Scientist: A phenylalanine on one of the target's helices lies at the heart of this site. The target is a restriction endonuclease type IV Mrr domain-containing protein from Pantoea, with this sequence: MNSSDQAVISATSFTQAATLLEQSSRAHVQLSWNISGDEFFRLVNLVKQGSEMSIEKEEDVFWLTQK

The starting design is an 82-residue minibinder: NIKEKIKKLIKRLIDILKKYAPDSPAVEELAEIYEDNDPEDAIEYILGILMEVADEVSDQEVRDEILEIAIEFLEVLKEAEQ

Co-folded model of the target and the binder:
């Protein structure tokens, strides 16, 4: 009964983050790289277009969430 | 309110740019929007400015703060769409 443990899923690039979102319709991904302005712009556009996506900064860490 | 949130974010962004990119034409553009009666109409334009200036800054801590401000503008934009 350990399936209820919530693990942090970490992405180290935009490509990896996008892959994680494609693999799950409910993703909670830590963005663990030096995000460039261009990469962040692409992330913002995804969140702006996607009705079920959000991006947050908590304790100096950026998160991308998809419901 | 939304207008007040936008003005606070614009001021925060101007303060950062004056310190780290004082020659950027974005400073004057943002100051004009700050004086505007309807700044919520300019959020999309402001987001474009943020993305351009984020790429001009090499210091990761400064870029992260710019990106944080962009997140807050995005949140305000979504709130305004409700």
């Amino acid at each position: 009964m350990n399936s209820s443990d919530q693990a942090v899923i970490s992405a180290t690039s935009f490509t990896q983050a996008a892959t994680l979102l494609e693999q799950s319709s409910r993703a909670h991904v830590q963005l663990s790289w030096n995000i460039s302005g261009d990469e962040f712009f692409r992330l913002v556009n995804l969140v702006k277009q996607g009705s079920e996506m959000s991006i947050e900064k908590e304790e100096d860490v950026f998160w991308l969430t998809q419901k | 309110n939304i207008k007040e949130k936008i003005k606070k974010l614009i001021k925060r962004l101007i303060d950062i740019l004056k310190k780290y990119a004082p020659d950027s034409p974005a400073v004057e553009e943002l100051a004009e929007i700050y004086e505007d009666n309807d700044p919520e109409d300019a959020i999309e334009y402001i987001l474009g400015i943020l993305m351009e200036v984020a790429d001009e800054v090499s210091d990761q801590e400064v870029r992260d703060e710019i990106l944080e401000i962009a997140i807050e503008f995005l949140e305000v934009l979504k709130e305004a769409e409700q």

How do they meet?

Colleague: Every structure and binding effect here is inferred by computation, and none is measured. Binder helix 4 lies across that phenylalanine, F40, and the target's nearby strands, while helix 3 meets target G37, F41 and K48. Each trial makes replacements in the incumbent, the best binder so far.

Scientist: What does R63N/K78W do? Binder R63 hydrogen-bonds to the backbone of target I35 and rests on S36, while K78 bonds to the backbone of target M53 and touches V47.

Colleague: It is expected to hurt. The variant has no reliable pose, so I can only suggest that asparagine is too short and tryptophan too bulky to keep those bonds.

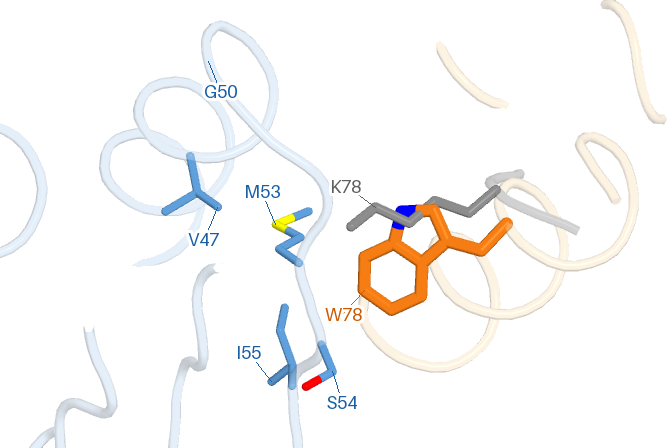
K78W beside target V47, G50, M53 and I55, with the old side chain gray, the new one orange and target residues blue. These views use one predicted model apiece and draw its polar contacts as dashes; the text goes by what most predictions agree on, which may be fewer bonds.

Scientist: And M51A/L74R? The methionine lies against target F41, the leucine against V47 and K48.

Colleague: This pair is also expected to hurt, and its placement is uncertain. Arginine may bring charge into a spot that prefers hydrocarbon, but the two effects aren't separated.

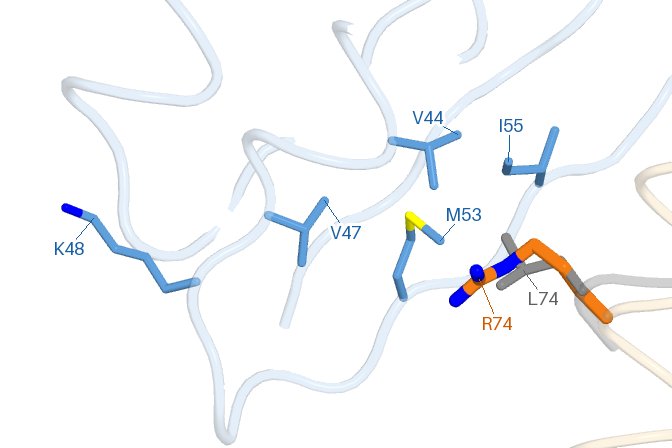
L74R among target V44, V47, K48, M53 and I55.

Scientist: D55Q/K78L changes that lysine along with D55, which hydrogen-bonds to the backbone of target G37 and D38. What follows?

Colleague: It is expected to hurt badly, with no dependable pose. Leucine's side chain cannot hydrogen-bond, and glutamine may overshoot, so both backbone attachments could suffer.

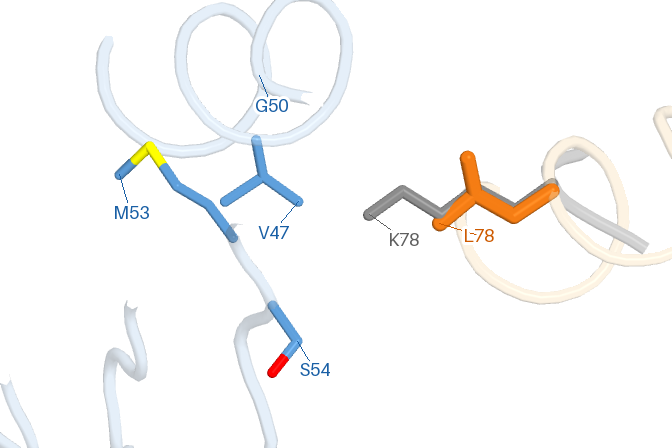
K78L, laid onto the earlier design's pose, near target V47, G50, M53 and S54.

Scientist: What about D55N/E75K, changing the same aspartate and a glutamate that grazes target I55?

Colleague: That is expected to help, and it becomes the incumbent. Binder N55 keeps the backbone bonds and adds a hydrogen bond to target D38, while K75 forms a salt bridge with E56. Removing negative charge near two target acids probably suits this surface, though neither replacement gets sole credit.

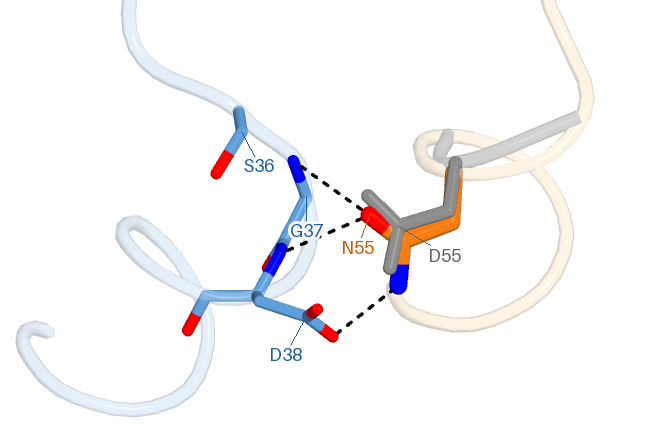
D55N beside target S36, G37 and D38.

Scientist: Next is I71L/L77Q. Binder I71 sits against target F40, I55, E56 and F62, and L77 against K48.

Colleague: Little change is expected, so the incumbent stays. L71 keeps the same partners, as a similar hydrocarbon might, while Q77 only brushes target K48. Binder A70 and L74 lose packing, perhaps offset by L47 settling on target F41.

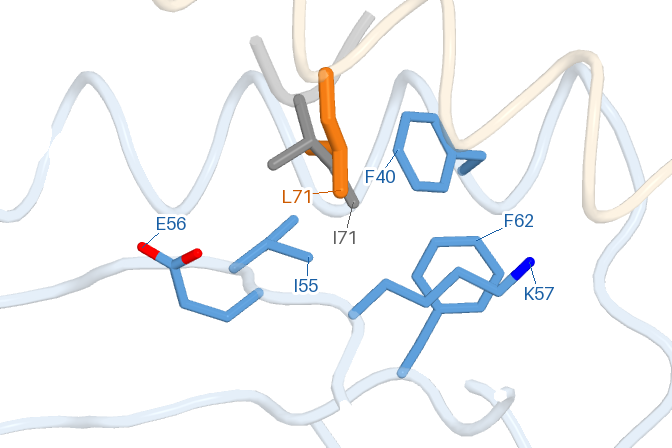
I71L among target F40, I55, E56, K57 and F62.

Scientist: How does N55H/L74F fare? The asparagine holds target G37 and D38, and the leucine meets V47 and K48.

Colleague: The replacements are expected to hurt. No trustworthy pose emerges, but either ring could be too large for its position.

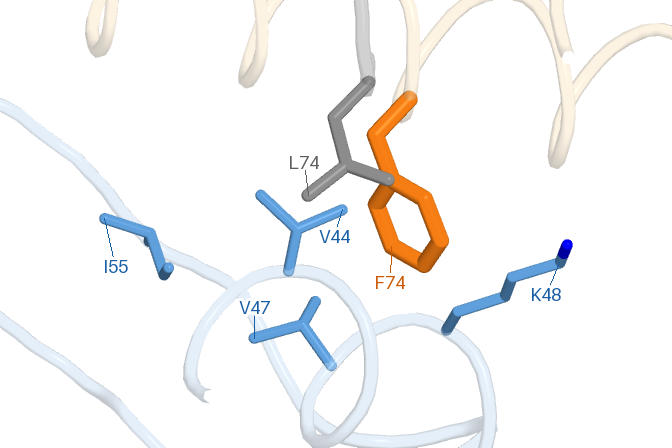
L74F near target V44, V47, K48 and I55.

Scientist: L67K/L74S changes that leucine and another, which rests on target I35, F40 and F62. What is the prediction?

Colleague: It is expected to hurt. K67 still meets both phenylalanines and bonds to the I35 backbone, but S74 hardly reaches target V44 and K48. Other packing shifts both ways, and the gains probably fail to repay the loss of two hydrophobic side chains.

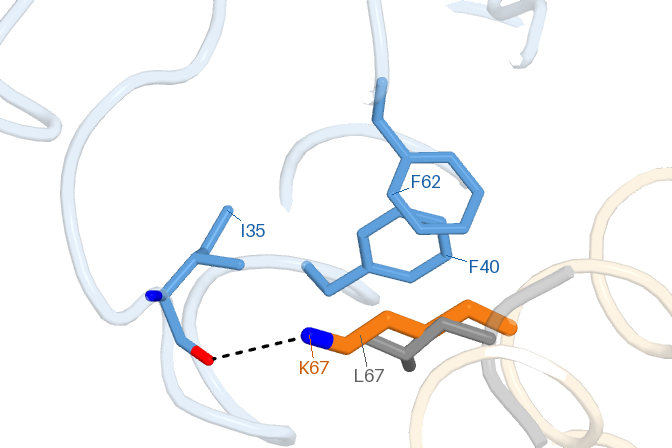
L67K beside target I35, F40 and F62.

Scientist: And Q60A/D64Y, where the glutamine touches target N34 and the aspartate F62?

Colleague: It is expected to make little difference and isn't kept. A60 nearly loses target N34, while Y64 bonds to the backbone of W33 and I35 and lies against I35 and F62. The effects may cancel, or the added contacts may be worth little.

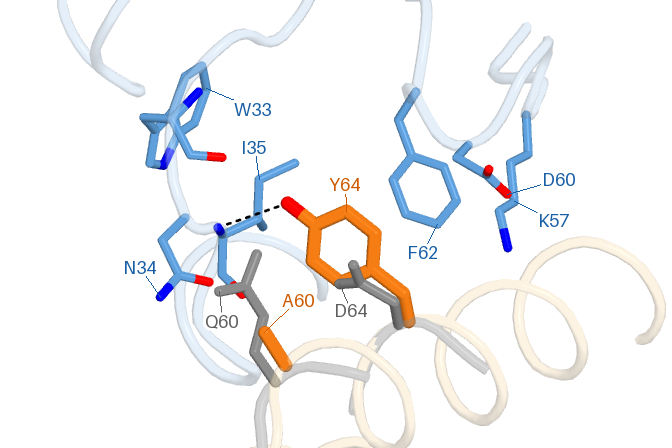
Q60A/D64Y near target W33, N34, I35 and F62.

Scientist: In M51A/I71T, the methionine starts on target F41 and the isoleucine on F40, I55, E56 and F62. What happens?

Colleague: Together they are expected to help, and both carry forward. A51 touches target G37 as well as F41, and T71 keeps all its partners except E56. Smaller side chains may let the helices seat more closely.

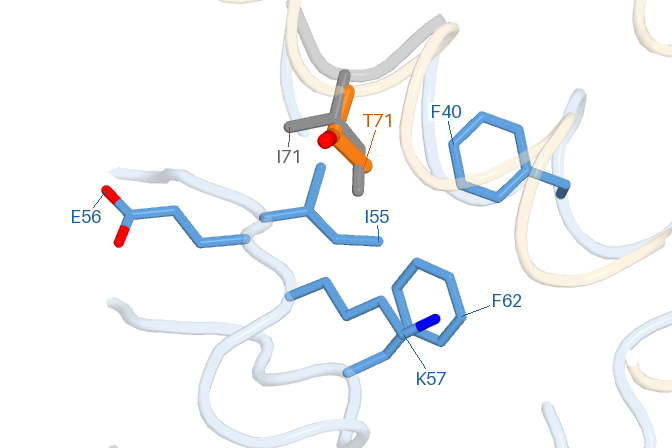
I71T among target F40, I55, E56, K57 and F62.

Scientist: What of E44P/K78Q? Binder E44 forms a salt bridge with target K48, and K78 now bonds to the backbone of target V47, G50 and M53.

Colleague: This trial is expected to hurt. P44 has no lasting contact, Q78 merely skims target M53, and packing shifts elsewhere. The lost polar contacts are a likely cause, and proline may also disturb helix 3.

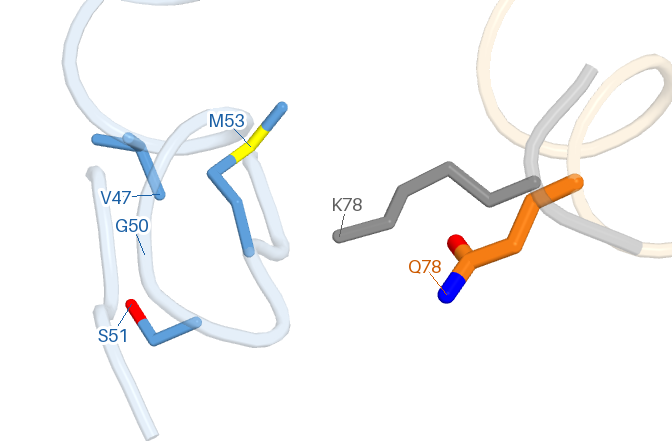
K78Q beside target V47, G50, S51 and M53.

Scientist: Then comes G48M/D64E. The glycine is just within reach of target F41, and the aspartate lies on F62.

Colleague: The expected effect is neutral, leaving the incumbent in place. M48 still only grazes F41 and E64 keeps F62, so the extra length apparently finds nothing new.

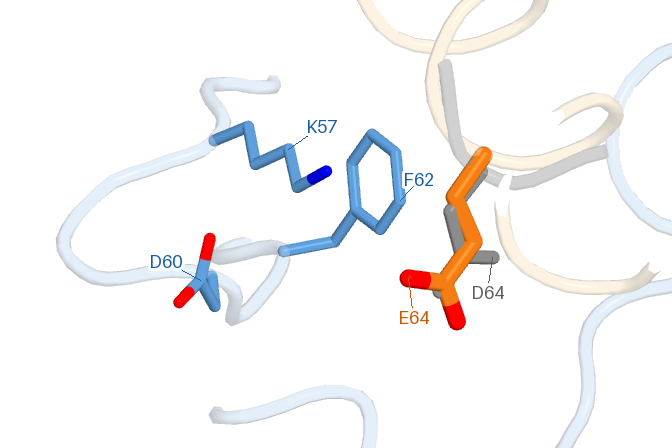
D64E near target K57, D60 and F62.

Scientist: Does E44D/Q60D matter? Those residues contact target K48 and N34, respectively.

Colleague: It is expected neither to help nor to hurt, and isn't adopted. Binder D44 preserves the salt bridge, suggesting that charge matters more than length there. Binder D60 has only faint contact with N34.

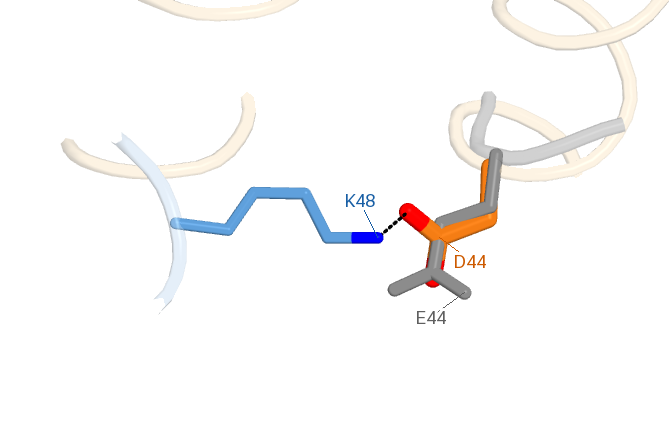
E44D beside target K48.

Scientist: And L47A/D64E? The leucine only brushes target F41 and V44, while the aspartate rests on F62.

Colleague: That is expected to hurt greatly. E64 keeps F62, but A47 loses touch with the target, binder E44 and L77 lose K48, and L67 loses I35. Since D64E is tolerated alongside G48M, suspicion falls on L47A. The leucine may brace the interface despite its light contact.

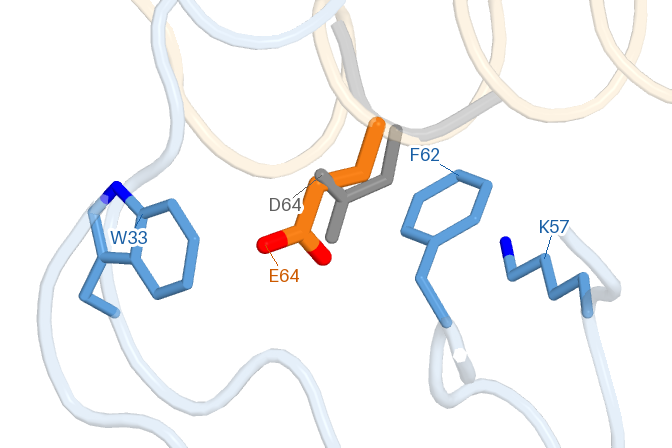
D64E near target W33, K57 and F62.

Scientist: Q60R/R63K changes two neighbors of target N34, the first touching it and the second now hydrogen-bonding to it. How does that go?

Colleague: It is expected to help, giving a new incumbent. R60 stays against N34, while K63 bonds to both N34 and the backbone of target I35. Lysine may fit this loop better, though R60 could contribute.

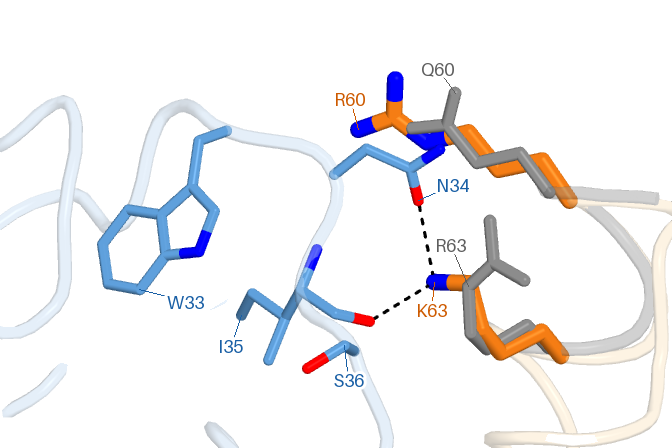
Q60R/R63K beside target W33, N34, I35 and S36.

Scientist: What about R60Q/L74T? The arginine meets target N34, and the leucine now lies on V44 and V47.

Colleague: The combination is expected to hurt. Both new residues barely reach those partners, and binder A51, L67 and A70 lose contacts, although L47 gains one. Threonine is probably too short and polar to cover the valines.

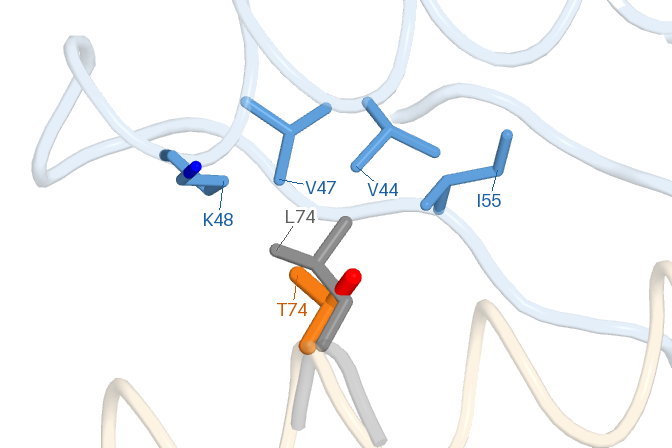
L74T near target V44, V47, K48 and I55.

Scientist: In L47A/A51V, the leucine starts out grazing target V44, and the alanine sits against G37 and F41. What is expected?

Colleague: It is expected to hurt severely, and the pose is unresolved. Valine may crowd target G37, but position 51 has accommodated methionine, so losing binder L47 again seems the likelier cause.

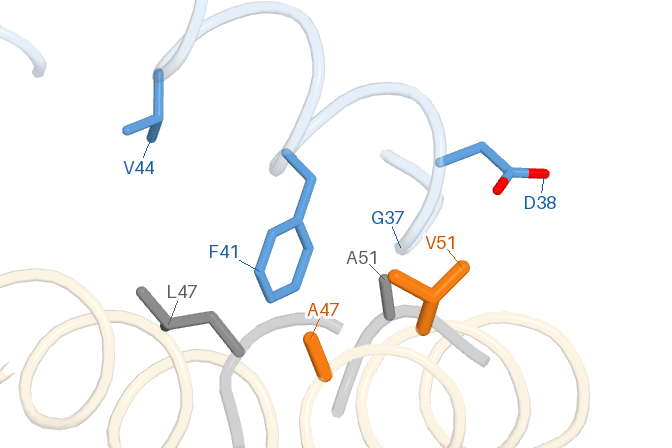
L47A/A51V near target G37, D38, F41 and V44.

Scientist: E44K/E68A replaces the acids paired with target K48 and K57. What results?

Colleague: Replacing them is expected to hurt. K44 finds no stable partner, A68 only skims target K57 and F62, and several packing contacts go. Losing both salt bridges is the plausible reason, perhaps with repulsion between binder K44 and target K48.

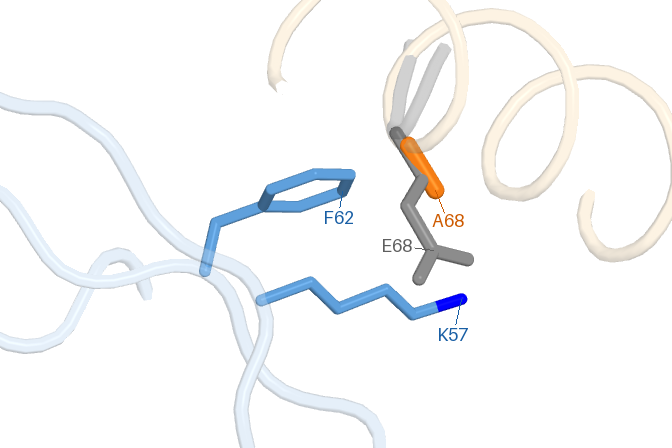
E68A beside target K57 and F62.

Scientist: And A54G/K78Q? The alanine lightly touches target G37, and the lysine bonds to the backbone of V47, G50 and M53.

Colleague: This one is expected to hurt. G54 still grazes G37, Q78 keeps only the M53 bond, and binder K75 loses its bridge to target E56. Glutamine probably cannot gather backbone carbonyls as lysine's charged tip does, and glycine may loosen the helix.

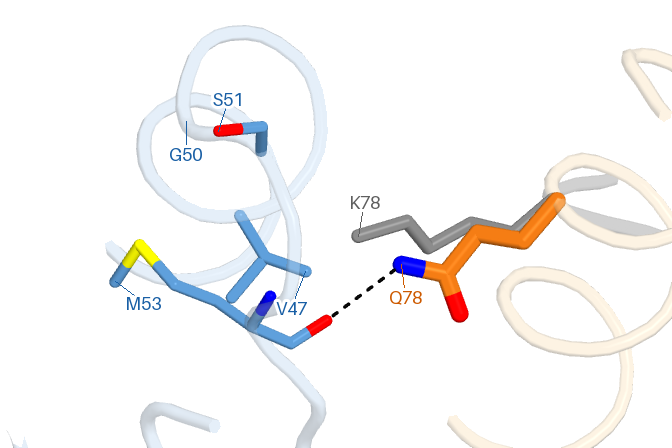
K78Q near target V47, G50, S51 and M53.

Scientist: What does E28Q/A70G do? Binder E28, on helix 2, has no persistent target contact, and A70 rests on F40.

Colleague: It is expected to help, and both replacements are kept. Q28 remains off the interface and G70 hardly touches F40, but binder L47 now packs against target V44, and L50 against F40. Removing a methyl group may let helix 3 approach, though the contacts don't reveal what Q28 contributes.

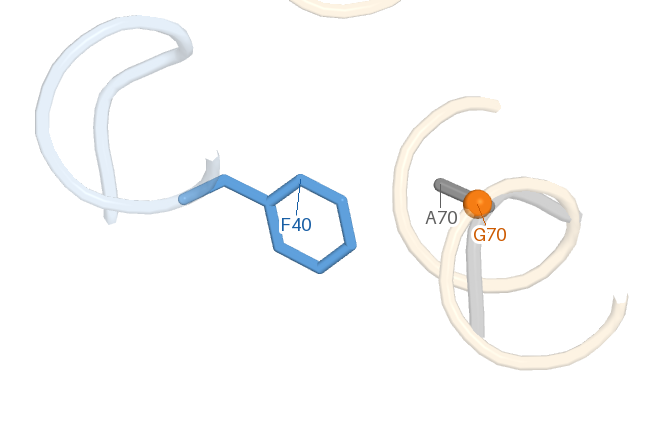
A70G beside target F40.

Scientist: Which design is best overall?

Colleague: This last incumbent, carrying E28Q/M51A/D55N/Q60R/R63K/A70G/I71T/E75K. Together these are expected to help greatly relative to the start, and the interface is predicted with confidence. Its sequence is: NIKEKIKKLIKRLIDILKKYAPDSPAVQELAEIYEDNDPEDAIEYILGILAEVANEVSDREVKDEILEIGTEFLKVLKEAEQ

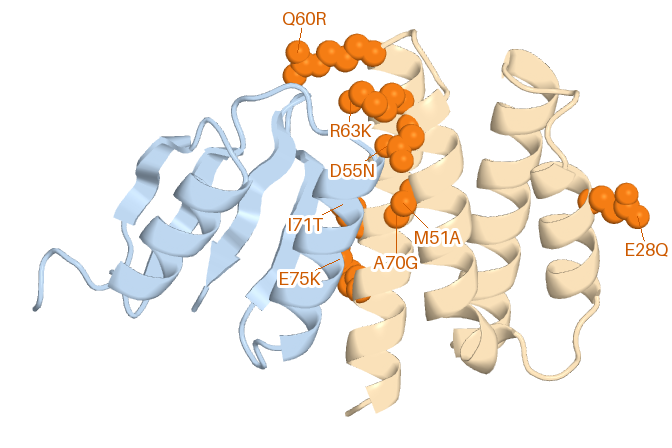
The final complex, with the target pale blue, the binder pale orange and side chains that differ from the start as orange spheres.

Scientist: So what does this target want from a binder?

Colleague: The predictions favor a hydrophobic center, with binder L67 on target I35, F40 and F62, L74 on V44 and V47, L47 on V44, and L50 on F40. Small residues at binder positions 51, 70 and 71 suit that packing.

Around it, they favor hydrogen bonds to the target's backbone, from N55 to G37 and D38, from K63 to I35, and from K78 to V47, G50 and M53. They also favor complementary charges: acids at binder 44 and 68 facing target K48 and K57, and lysine at 75 facing E56. Binder positions 60 and 64 appear more permissive.

Because the replacements come in pairs, each preference is an inference. Still, the predictions argue against trimming binder L47, putting polar or aromatic residues at 74, enlarging residue 55, replacing K78, or removing the acids that meet the target's lysines.